Designing a minibinder against a Flavobacterium DUF4252 domain-containing protein

Target sequence: MKFLMIPFLMIFLISCNVRGQEDKLIRNFITSCKDKNIELATVREQYICENKDNVDKKTALDKFIEDGISSIREEIQSKDLSKLSIVKASNDIKVQKEFLETDFSKIFVLKEKQKILFYFLIENDKITAFNVLNKGGIKVFIKLCN

Starting 72-residue binder: SPAEERADKLTEKAEDIADNPPTSPEDRKAAEKVLRDLREAIAEGKRTGALSLNDIMALKYLETLVAIILAQ

The predicted pose of the binder on its target:
């Protein structure tokens, strides 16, 4: 009796433990947004991509990002974060159909049940967008950085 | 919906302003109207619930962008 079940079980365990860094990044971002004791600038510096524009434009964009974080904070303040789900667009054809994009590996949505709360674009371990413009039924990301 | 259609039209106008900043008094006056219309659409969208939070945040982005351009 030379066939062992151990190799088969190890394959299943490896498959079950794969988690995207982007899922963790978004969950930590949302958790930090909800915490009113964390300054908006601190959340921006930690989670949002860095603008390389001139000082005046960068200052305006940073304030703009912080106002967006404040709006997210207000939305999620009363929510149970454990009931929110993060879905990869690469795994959700309904989300894919909302975009003209062909690379969905960087696109994520935060849902409360069936309702999409926010759209996220993740690049280089940073959030580069957290909402979209709606242009005639097609979603286009509001890029926070250049 | 009518609120979503207005938001879409204002998005197009605001993006046009960003791509072609006003250089004449007439163009500045038109851009100032777009800024006021953005503010009205935001306020109405919040009050009536006709726009999602994403749509409200998108209009706020456009409002700020146009306001920066007009301040130059």

The target site combined a helical face, including Phe64 and Ser71, with strands and loops around Phe118 and Phe130 to Lys135. The binder met it mainly through helix 3, using Leu53, Asn54, Met57, Tyr61 and Leu62, while Glu15 reached across from helix 1. All structures and outcomes here were computed, and none was measured. Each round changed the incumbent, meaning the best design so far.

1. N54Q lengthened binder Asn54, which hydrogen-bonded to the backbone of target Val132. The calculation favored the change, and it was kept. Gln54 bonded to the backbones of target Ile116 and Leu117, and through its own backbone to Asn131, while binder Ile68 gained contact with target Leu61. The extra methylene probably let the amide reach a different stretch of backbone.

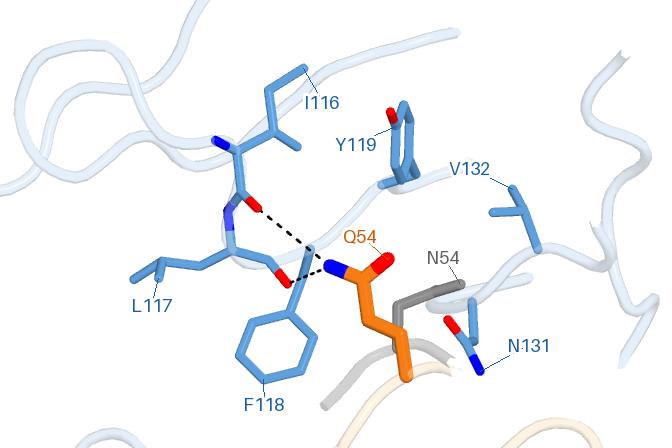
N54Q, with the old side chain in gray, the new one in orange and target residues, including Ile116, Leu117 and Val132, in blue. Only one of the repeated predictions is pictured each time, with dashes for its possible hydrogen bonds; the text follows the consensus of the predictions, so the two can differ.

2. S52D replaced a binder loop serine that had no persistent target contact. This was predicted to stabilize the complex and joined the incumbent. Asp52 made no lasting contact either, so any effect was presumably indirect. Binder Thr64 gained target Lys63, binder Ile68 moved from target Lys57 and Leu61 to Thr59, and the bond to target Ile116 disappeared.

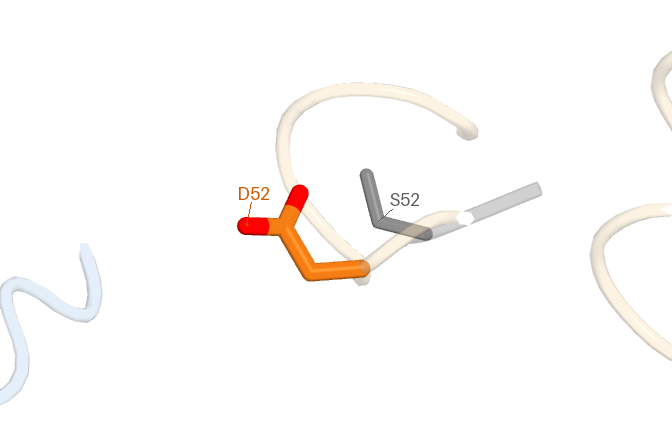
S52D, with no target residue near enough to draw.

3. E15D shortened binder Glu15, which lay against target Lys135 and formed a salt bridge with it. The change was disfavored. Asp15 kept the bridge but lost the packing, suggesting that length mattered as well as charge. Despite some gains elsewhere, binder Thr11, Thr64 and Ile68 also lost target Leu133, Lys63 and Thr59, respectively.

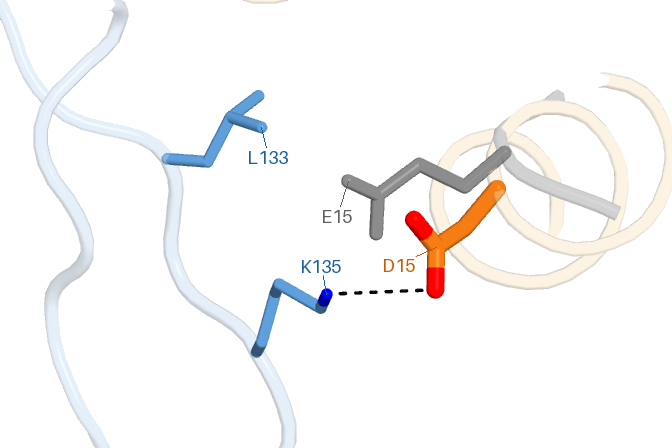
E15D beside target Leu133 and Lys135.

4. K13L+S24T altered binder Lys13 in helix 1 and Ser24 in a loop, neither in regular contact with the target. The pair was predicted to destabilize the complex greatly. Neither new residue engaged the target, and binder Thr11, Thr64 and Ile68 lost the same contacts as in round 3. The contacts did not explain so large a penalty or show which change caused it.

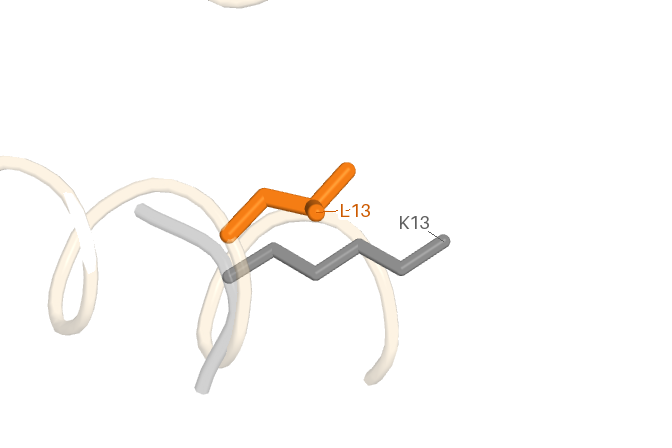
K13L, with no target residue within drawing range.

5. Y61W enlarged binder Tyr61, which rested against target Leu61, Phe64 and Ile142. The calculation disfavored it. Tryptophan kept those partners, while binder Thr11 lost target Leu133. The larger ring apparently found nothing more to grip in this hydrophobic patch.

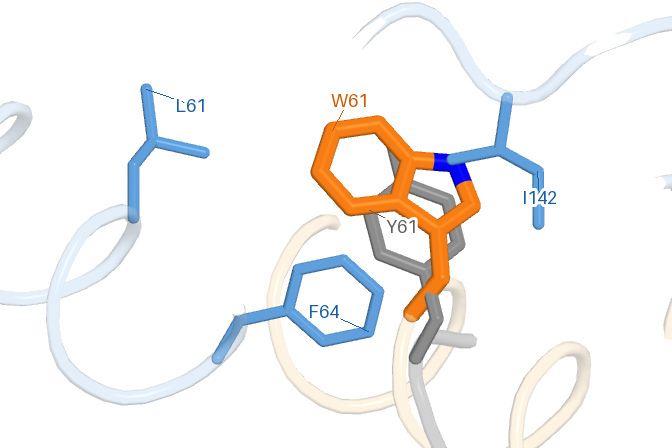
Y61W among target Leu61, Phe64 and Ile142.

6. D8E+Q72N changed binder Asp8 in helix 1 and the terminal Gln72, which only grazed target Asn134 and Asp56, respectively. Together they were strongly disfavored. Glu8 brushed target Asn134 and Gly136, Asn72 had no stable partner, and binder Thr64 and Ile68 lost target Lys63 and Thr59. The end of helix 3 may have loosened, though neither change was tested alone.

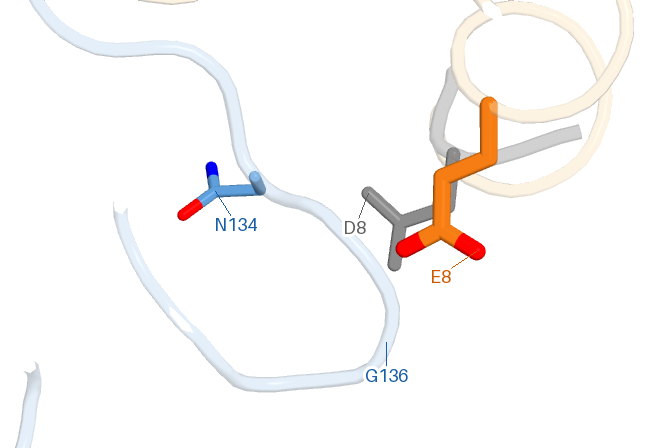
D8E near target Asn134 and Gly136.

7. Y61F removed the hydroxyl from binder Tyr61, the ring lying on target Leu61, Phe64 and Ile142. The prediction was a less stable complex. Phenylalanine retained those contacts and added target Ala60, so lost packing did not explain the result. Tyrosine's particular combination of size and polar tip may have suited the site better than either alternative ring.

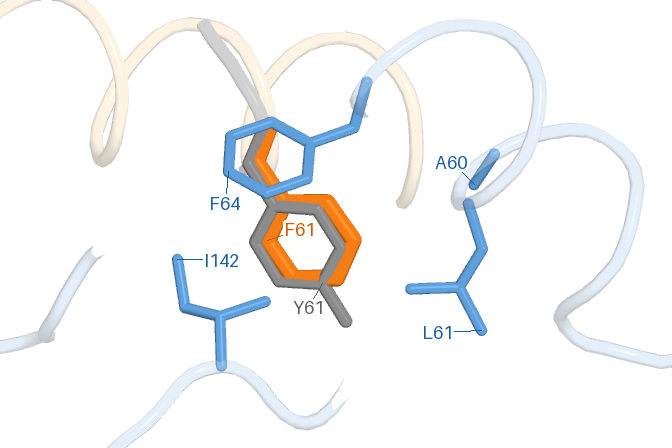
Y61F with target Ala60, Leu61, Phe64 and Ile142.

8. A58I enlarged binder Ala58 in helix 3, which lightly touched target Asn131, Val132, Leu133 and Ile142. It was heavily disfavored. The binder could not be placed with confidence, leaving no reliable contacts to interpret. One possibility was that isoleucine needed more room than the interface allowed.

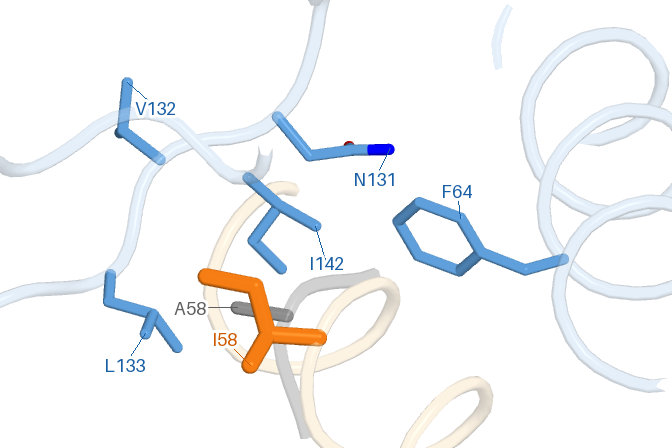
A58I with target Phe64, Asn131, Val132, Leu133 and Ile142.

9. A58V put valine at the same binder alanine, close to target Asn131 to Leu133 and Ile142. This was predicted to be strongly destabilizing. Val58 packed against target Leu133 and Ile142, but binder Leu62 lost its hold on that leucine. Valine and isoleucine are both bulkier and less helix-friendly than alanine, and either property could have accounted for both results.

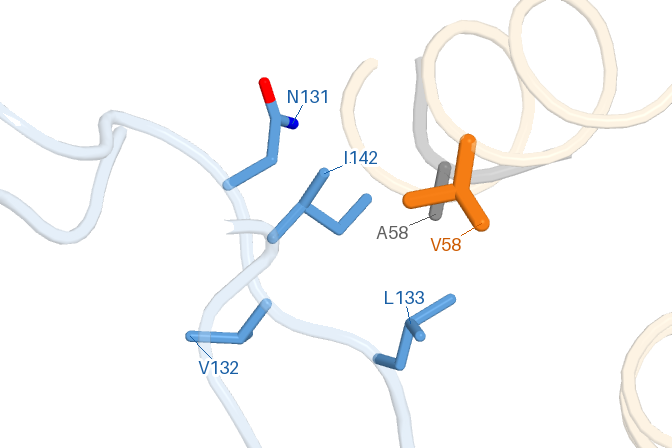
A58V facing target Asn131, Val132, Leu133 and Ile142.

10. Q54N shortened binder Gln54, which bonded to the backbone of target Leu117 and lay against Phe118, Tyr119 and Asn131. The calculation strongly disfavored the reversion. Asn54 returned to the backbone of target Val132, and binder Thr64 and Ile68 lost target Lys63 and Thr59. This supported the idea that the amide needed glutamine's reach.

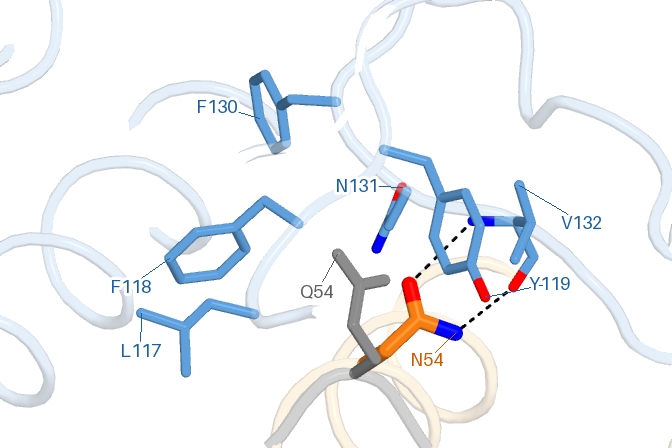
Q54N with target Leu117, Phe118, Tyr119, Asn131 and Val132.

11. E15L removed the charge from binder Glu15, the salt-bridge and packing partner of target Lys135. It was predicted to destabilize the complex. Leucine kept the packing without the bridge, and the other losses of round 3 recurred, although binder Ile68 gained target Leu61. Glutamate probably beat both aspartate and leucine by supplying charge and packing together.

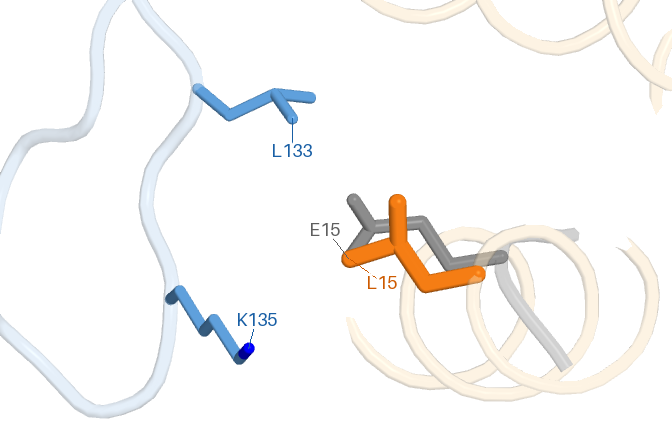
E15L beside target Leu133 and Lys135.

12. Q54F put a ring in place of the binder amide that bonded to target Leu117 beside Phe118 and Tyr119. A large destabilization was predicted. Phe54 contacted target Tyr119 and Val132 and made a backbone hydrogen bond to Asn131, but its side chain could not bond to Leu117. Hydrophobic contact seemed a poor substitute for that polar anchor.

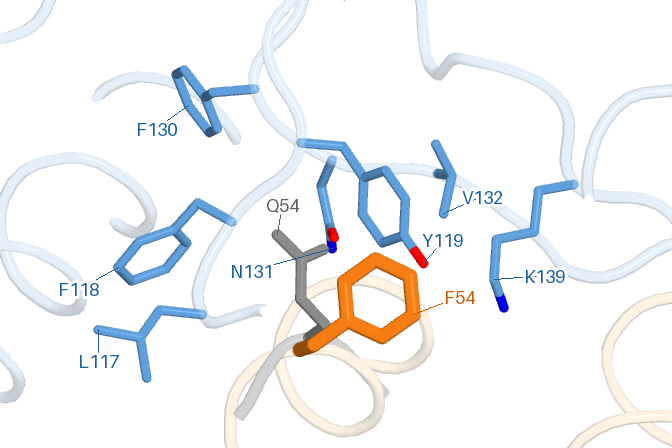
Q54F among target Leu117, Phe118, Tyr119, Asn131 and Val132.

13. D8E+K46E changed binder Asp8, which skimmed target Asn134, and binder Lys46 in helix 2, which had no lasting target contact. The pair was favored and carried forward. Glu8 now packed against target Asn134, while Glu46 remained unengaged. Longer reach or a more negative binder near the site's lysines may have helped, but neither change was isolated, and D8E had also been part of a disfavored pair.

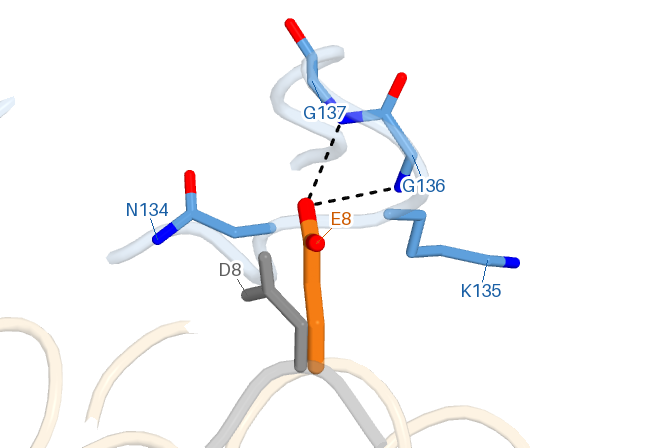
D8E alongside target Asn134, Lys135, Gly136 and Gly137.

14. Q54N was tried on the new incumbent, where binder Gln54 bonded to target Leu117 and Asn131 and packed along Leu117 to Tyr119. Again it was strongly disfavored. Asn54 fell back to the backbone of target Val132, and binder Leu65 lost target Lys57. The apparent need for the longer amide held in this background too.

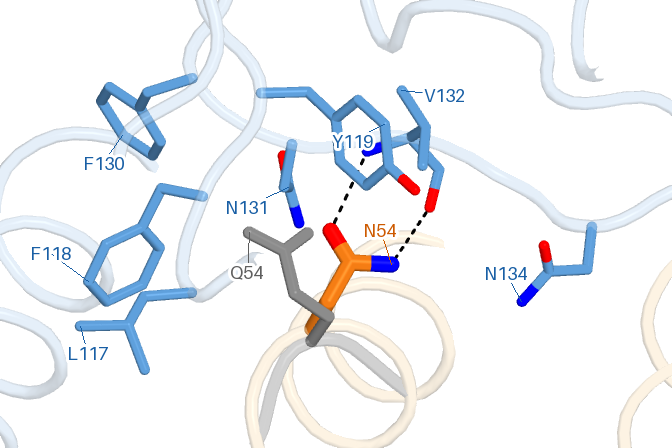
Q54N near target Leu117, Tyr119, Asn131, Val132 and Asn134.

15. T11Y+E12L altered neighbors in binder helix 1: Thr11 touched target Leu133, and Glu12 had no consistent partner. The calculation disfavored the combination. Tyr11 stayed on target Leu133, Leu12 reached target Lys135, and binder Gln54 added a bond to the backbone of target Val132. However, binder Asp55 lost its hydrogen bond to target Asn134, and binder Leu62 lost target Leu133. Added bulk on helix 1 may have disturbed the fit of helix 3.

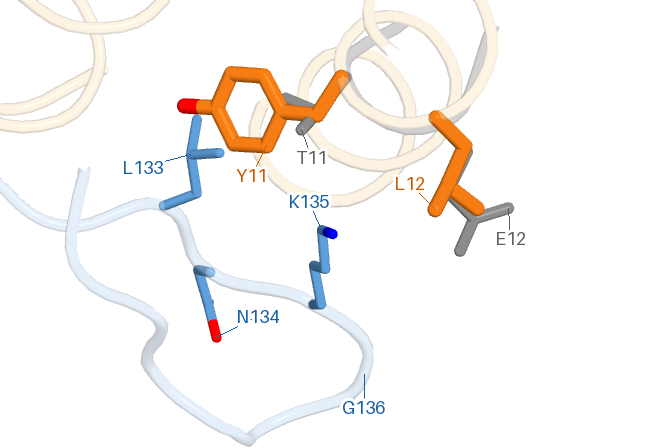
T11Y+E12L with target Leu133, Asn134, Lys135 and Gly136.

16. L65D placed a charge at binder Leu65 in helix 3, which sat against target Lys57 and Ala60. It was predicted to destabilize the complex severely. Asp65 held no steady contact, even with the lysine, and binder Tyr61 lost target Ala60. Leucine had probably been using the lysine's hydrocarbon stem and the alanine's methyl, a surface ill suited to a short carboxylate.

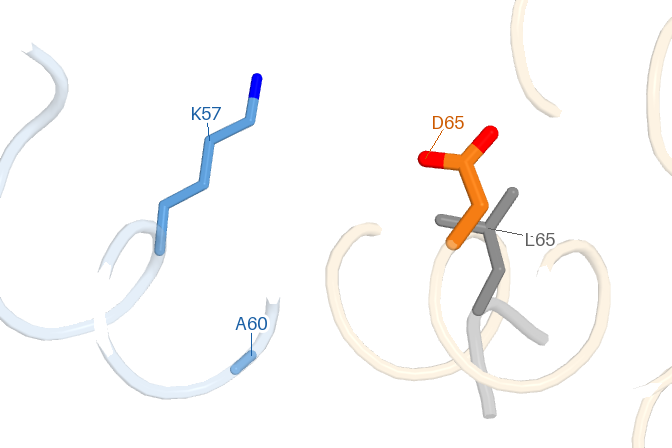
L65D beside target Lys57 and Ala60.

The best design was the incumbent from round 13, N54Q+S52D+D8E+K46E. The calculation strongly favored it over the start, and its interface was predicted with confidence.

Final sequence: SPAEERAEKLTEKAEDIADNPPTSPEDRKAAEKVLRDLREAIAEGERTGALDLQDIMALKYLETLVAIILAQ

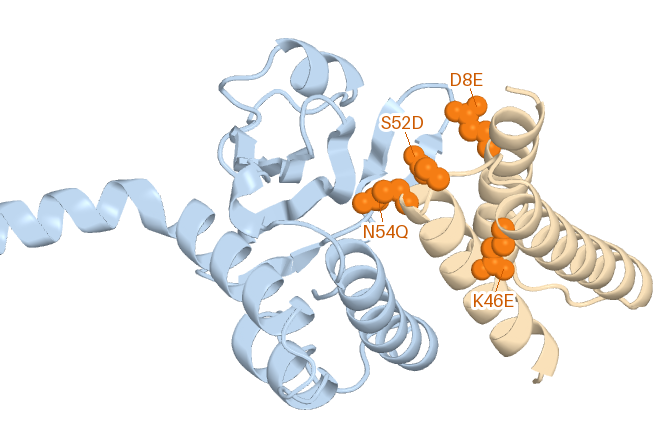
The final complex, with the target in pale blue, the binder in pale orange and side chains that differ from the start as orange spheres.

Against this target, the predictions favored an interface carried by binder helix 3. Position 54 did best with glutamine, an amide long enough to reach the backbone of target Leu117. Position 58 did best with a small alanine, 61 with tyrosine on the hydrophobic patch around target Phe64, and 65 with leucine against target Lys57 and Ala60. Binder Leu53, Met57, Leu62, Thr64 and Ile68 supplied further packing and Asp55 bonded to target Asn134, though none of these was varied. On helix 1, Glu15 offered target Lys135 both charge and length. Binder Asp52 was favored without a direct contact, and Glu8 and Glu46 were supported only as a pair.

The predictions argued against shortening or removing the amide at binder position 54, branched bulk at 58, other aromatic rings at 61, aspartate at 65, and giving up either length or charge at 15. They also gave reason to distrust new hydrophobic contacts that came at the expense of existing ones around target Leu133.